A threonine on one of the target's helices lay at the heart of this site, where several binder phenylalanines gathered around it. To one side were hydrophobic strand residues, and along the same helix were glutamines and an acidic patch. The target was an NlpC/P60 family protein from Phocaeicola coprophilus, and the binder was a 63-residue minibinder that met it with a helix and several strands.

Target sequence: MKYVYLFLLLIITLPAMANNKVSGEDIVQKATQYSGIRYTPGGSNPKRGFDCSGFVSYVFRKLDISVPRSSASLFCKDKQVSDYKDLHLGDLVFFSGSRISNKIGHVGIVVSVNNETGEFSFIHAARQGVTVSSSTEDYYSKRLLYACRSPHKCNSDTPSASTRQQG

Starting binder sequence: MYVNSFQEFFEEYLRLKQAGVRNQRYRFYVRRKNSDGNYQYFYFEFEFDSRGRPQLLEYYEYQ

Folding the sequences together gives this model.
């Protein structure tokens, strides 16, 4: 009887500890660890290098979150963030490729947001390696297509009007 | 440089990148409040090389 209670408590504790919800700050902290890793077409690990979606999928995989491999497949229409003022850290942002178009060709992870303007910065695997860029750069402003709530937050959180405690 | 969130860290990182710094080292001490109310502390040392590419020279969690 007492041993069964101890076993049950341990089991409950262990799964909860192993499967804790992942915060946006957990995502950006993990992503930061790969700063400067080189760009490699088709790459999805830090030893070979990353392409844009290989970087994103690797970061989430290191947090035990399974996500699709391609930038287009990472887009979650049901969890689209339509007002960039409502972005959270760890959300995904999607751009066209080198040609300005309406086709997703690039993806990054939001690492800062100005909630008054909707301007943001994102970490991504760019040609120069894993780096941080701003939504206000001409190249990215012309190519910005969509944003999605973080894959983990897409399953556990619904963006509500009352956002963050602002400061 | 001490910051109290990863957002502040990335805001400073972007400022330095946009300023076009080259061949300089920047040390960041990041204090993060976890969901359980406790703090984590991170050290990041960056350099932007002669081509403006960020290089992570060292990082670790400490405390």
């Amino acid at each position: 009887m007492k041993y069964v209670y101890l076993f049950l408590l341990l089991i409950i504790t262990l799964p909860a500890m192993a499967n804790n919800k992942v915060s946006g700050e957990d995502i950006v902290q993990k992503a930061t660890q790969y700063s400067g890793i080189r760009y490699t077409p088709g790459g999805s690990n830090p030893k070979r290098g990353f392409d844009c979606s290989g970087f994103v999928s690797y970061v989430f995989r290191k947090l035990d979150i399974s996500v699709p491999r391609s930038s287009a497949s990472l887009f979650c229409k049901d969890k689209q963030v339509s007002d960039y003022k409502d972005l959270h850290l760890g959300d995904l942002v999607f751009f066209s490729g080198s040609r300005i178009s309406n086709k997703i060709g690039h993806v990054g992870i939001v690492v800062s947001v100005n909630n008054e303007t909707g301007e943001f910065s994102f970490i991504h695997a760019a040609r120069q390696g894993v780096t941080v860029s701003s939504s206000t750069e001409d190249y990215y402003s012309k190519r910005l297509l969509y944003a999605c709530r973080s894959p983990h937050k897409c399953n556990s959180d619904t963006p509500s009007a009352s956002t963050r405690q602002q400061g | 440089m001490y910051v109290n969130s990863f957002q502040e860290f990335f805001e400073e990182y972007l400022r330095l990148k946009q300023a076009g710094v080259r061949n300089q080292r920047y040390r960041f001490y990041v204090r993060r409040k976890n969901s359980d109310g406790n703090y984590q502390y991170f050290y990041f040392e960056f350099e932007f090389d002669s081509r403006g590419r960020p290089q992570l020279l060292e990082y670790y969690e400490y405390q």

All structures and changes in binding were computed, with nothing measured in the lab. Each candidate was made from the best design so far, called the parent, and compared with it.

The first candidate carried Y13L, at a binder helix position where tyrosine rested against the target's V132. The variant was expected to bind much more tightly than the parent. Leucine kept the V132 contact, while binder F10 reached target I123 and binder R32 gained a hydrogen bond to target Q29. The smaller side chain may have let the helix settle better, outweighing a lost hydrogen bond to target Q128 and a lost contact with T131. Y13L was carried forward.

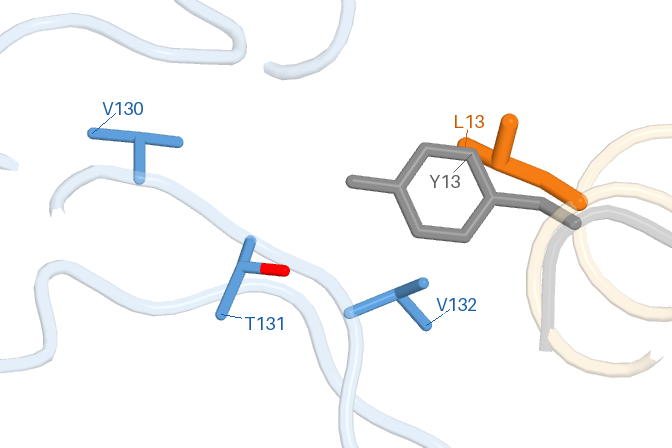
Y13L beside target V130, T131 and V132, with the old side chain gray, the new one orange and target residues blue. Each close-up shows one of several predicted models, with close polar atoms joined by dashes; the text goes by what most predictions agree on, which may be fewer bonds.

L14I changed the neighboring leucine, which lay across the target's V132, S133 and S134. In terms of predicted binding, the swap made the binder far inferior to the parent. Isoleucine touched target S121 instead of S134, binder F10 lost target I123, and binder K17 lost its hydrogen bond to target T131. Branching close to the backbone probably disturbed the fit of the helix.

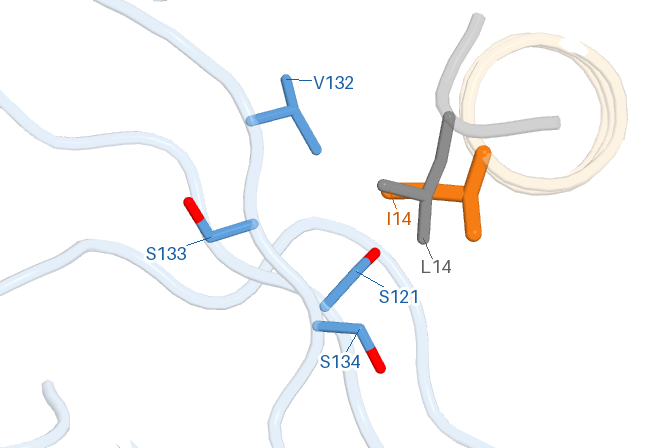
L14I with target S121, V132, S133 and S134.

F9S replaced a helix phenylalanine that leaned on the target's central threonine, T32. Modelled binding suffered greatly. Serine made no lasting contact and the binder shifted, with its F6, Q7 and L13 each losing an interaction. The ring seemed to brace the helix in position.

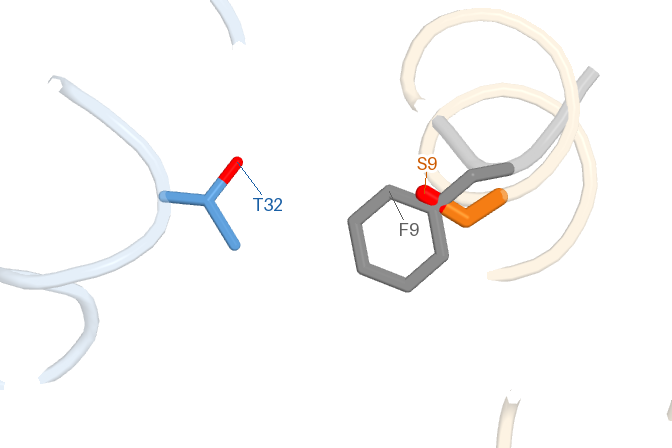
F9S near target T32.

F9W put a larger ring in place of the same phenylalanine on target T32. Much weaker binding was expected of this variant than of the parent. Tryptophan still touched T32, so the contacts did not explain the drop. Taken with serine, it suggested a position suited to the size of phenylalanine.

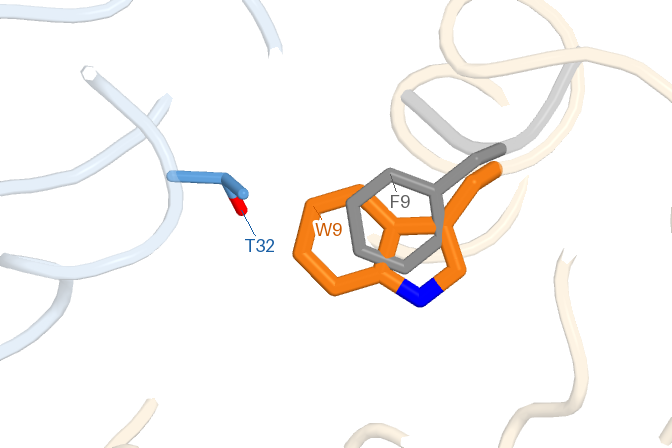
F9W near target T32.

On the binder's third strand, F46Q replaced a ring that covered the target's T32 and S35. The swap was predicted to leave the binder inferior to the parent. Glutamine only grazed those residues, and binder L13 lost target V132. A flexible polar chain was probably a poor substitute for the broad face of the ring.

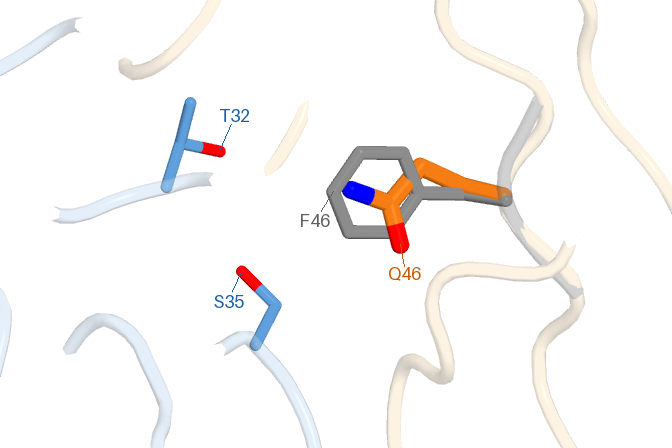
F46Q with target T32 and S35.

F6H altered a helix residue that lay against the target's E25, V28 and Q29, with a backbone hydrogen bond to E25. Computed binding fell sharply. Histidine kept V28 and hydrogen-bonded to Q29, but it lost E25, and binder R32 lost its own bond to Q29. The polar ring may have upset the hydrogen bonding along the target helix.

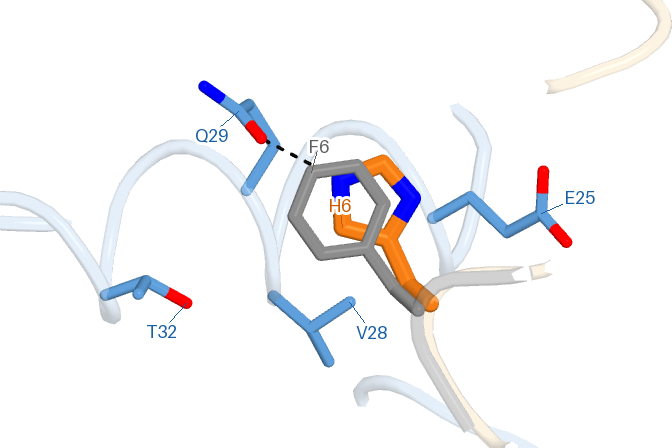
F6H among target E25, V28, Q29 and T32.

F10Y added a hydroxyl to the helix ring nestled among the target's V28, T32, V111, I123 and V132. The variant was expected to bind far more weakly than the parent. It could not be placed reliably on the target. This largely hydrophobic pocket likely offered the hydroxyl neither room nor a good hydrogen-bond partner.

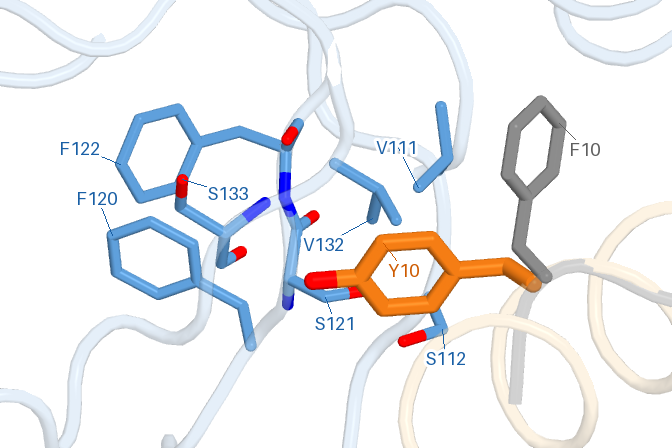
F10Y laid onto the parent's pose, with target residues including V111, F120, F122 and V132.

F42Y made the same addition on the third strand, where the ring touched the target's Q29. In predicted binding, this candidate was about on par with the parent. Tyrosine kept the Q29 contact, its hydroxyl perhaps left in solvent at little cost. The swap was not kept.

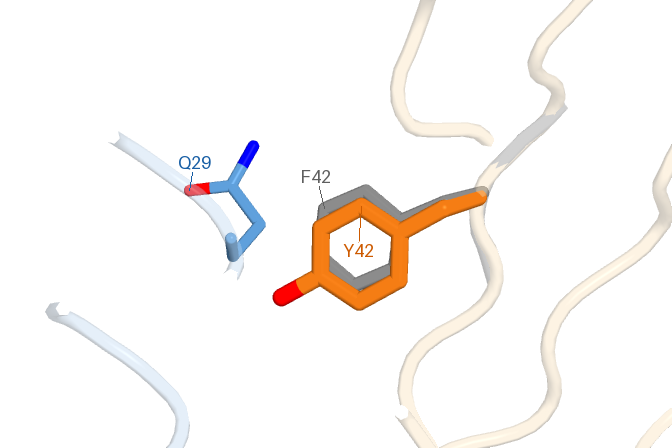
F42Y beside target Q29.

K17Q replaced a helix lysine that hydrogen-bonded to the target's T131 and the backbone of V132. Modelled binding deteriorated badly, and no dependable bound arrangement emerged. Glutamine, shorter and uncharged, probably could not bridge those partners as the lysine's amino group had.

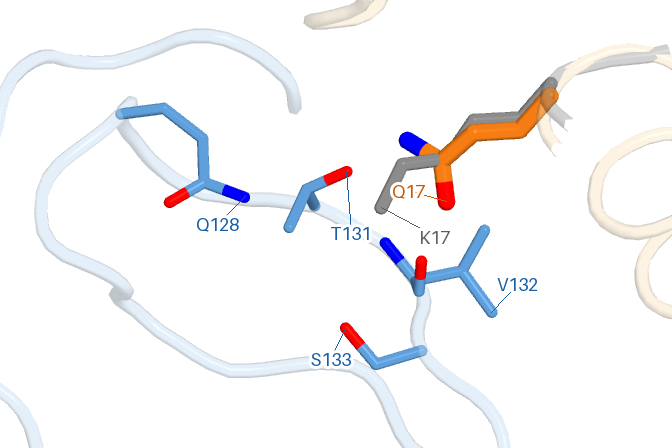
K17Q laid onto the parent's pose, near target Q128, T131, V132 and S133.

R32E reversed a charge on the binder's second strand, where arginine formed salt bridges with the target's E25 and D26 and hydrogen bonds with S23 and Q29. The expectation was a far looser hold than the parent's. The binder's position became uncertain, plausibly because the acidic patch repelled the glutamate.

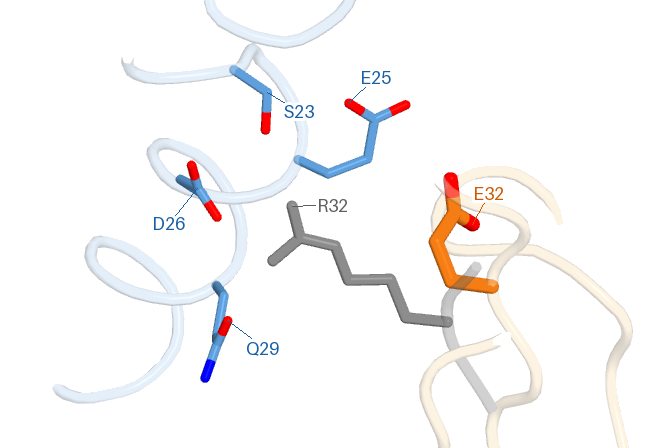
R32E with target S23, E25, D26 and Q29.

F6L put an aliphatic side chain in place of the ring on the target's E25, V28 and Q29. The resulting binder was predicted to be far inferior to the parent. Leucine touched only E25, and binder Q7, F10 and L13 each lost a contact, although the fourth strand picked up target G36 and Q29. Hydrophobicity alone apparently could not replace the shape of the ring.

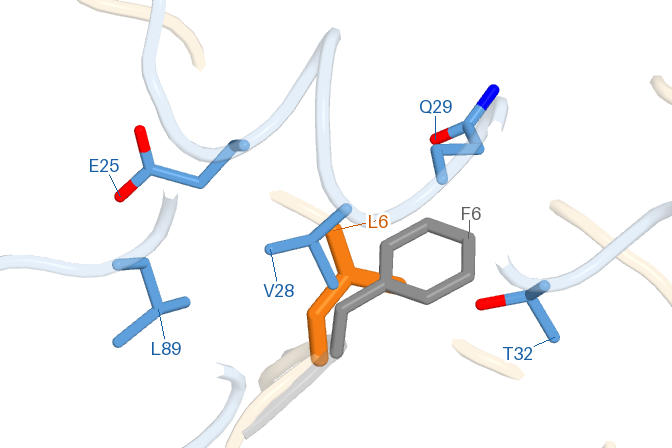
F6L among target E25, V28, Q29, T32 and L89.

F44L made the same substitution on the third strand, at another ring resting on target T32. Computed binding improved. Leucine only brushed T32, but hydrogen bonds appeared from binder E11 to target S112 and from binder Y59 to target Q29, while binder F6 lost target V28. Less bulk near the threonine may have let the binder sit more favorably. F44L joined Y13L in the parent.

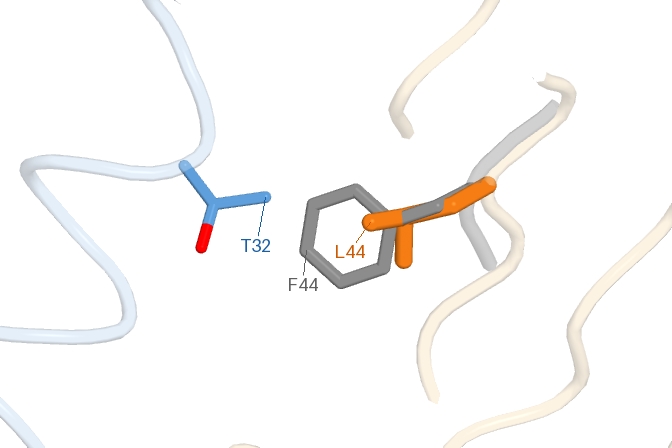
F44L beside target T32.

E11L+K17W removed two polar helix residues, the glutamate bonded to target S112 and the lysine bonded to target T131 and V132. This variant was expected to bind much more weakly than the parent, and it had no trustworthy placement. Losing the hydrogen bonds was a likely cause, in line with K17Q, though the effects of the two swaps could not be separated.

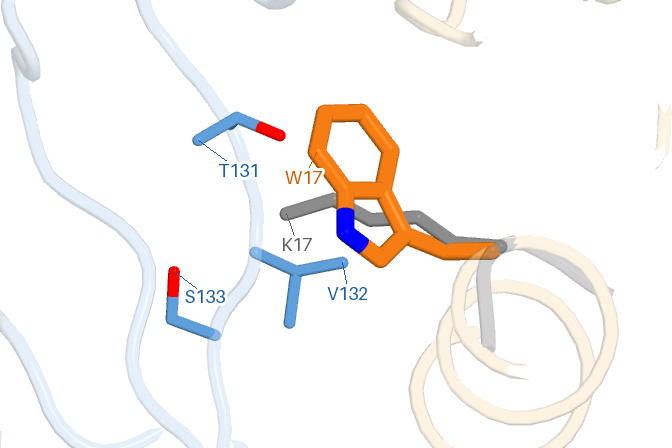
K17W laid onto the parent's pose, with target T131, V132 and S133.

Q55R+Y59M changed the fourth strand, where the glutamine skimmed target G36 and the tyrosine hydrogen-bonded to target Q29 and Q33. For predicted binding, the pair made the binder superior to the parent. Arginine settled against G36 and methionine against target T32 and Q33. Binder L56 gained a backbone-to-backbone hydrogen bond with target S35, and binder F6 reached T32. The strand probably fitted more closely along the target loop, though neither swap could be credited alone. Both were carried forward.

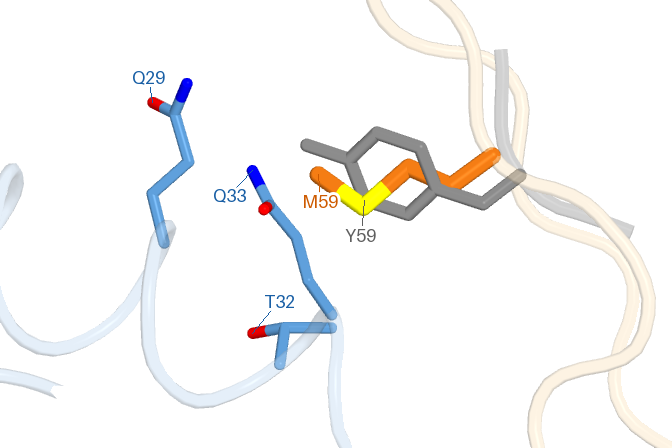
Y59M with target Q29, T32 and Q33.

F6E introduced an acid at the helix ring that now touched the target's E25, Q29 and T32. Modelled binding suffered severely, and the bound position was left in doubt. Glutamate likely both gave up the packing of the ring and brought a negative charge too near E25.

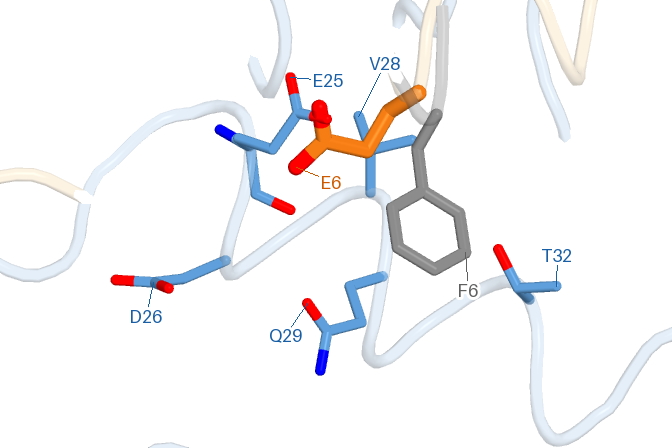
F6E laid onto the parent's pose, among target E25, D26, V28, Q29 and T32.

R32N+F46Y changed both the arginine at the target's acidic patch and the ring over target T32 and S35. Compared with the parent, the variant was expected to bind far less tightly. Asparagine scarcely reached target E25, while tyrosine hydrogen-bonded to S35 but left T32. Binder F6 traded target E25 and T32 for V28, and binder Q7 bonded to the backbone of target V113. Given R32E, losing the arginine was a plausible cause, but F46Y may have contributed.

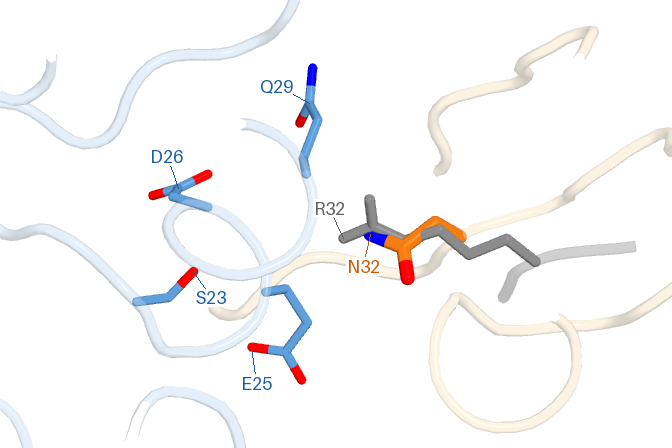
R32N with target S23, E25, D26 and Q29.

The best design was Y13L+F44L+Q55R+Y59M. It was predicted to bind far better than the starting binder, and its interface was modelled with confidence.

Final binder sequence: MYVNSFQEFFEELLRLKQAGVRNQRYRFYVRRKNSDGNYQYFYLEFEFDSRGRPRLLEMYEYQ

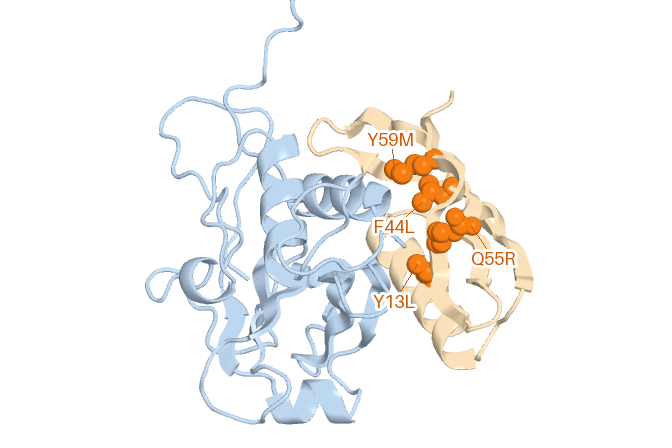
The whole final complex, with the target pale blue, the binder pale orange and the side chains that differ from the start as orange spheres.

Against this target, the predictions favored a binder helix with phenylalanine at positions 6, 9 and 10, covering the target helix around T32 and filling the hydrophobic pocket beside it. Leucines at binder positions 13 and 14 suited the strand around target V132. Two long, positively charged side chains appeared to anchor the edges, binder K17 at target T131 and V132 and binder R32 at target E25 and D26. On the binder's strands, the predictions preferred phenylalanine at 46, leucine at 44 and the pairing of R55 with M59, while 42 accepted phenylalanine or tyrosine. They weighed against polar groups at binder positions 6, 9, 10 and 46, leucine at 6, a larger ring at 9, branching near the backbone at 14, and giving up either charged anchor.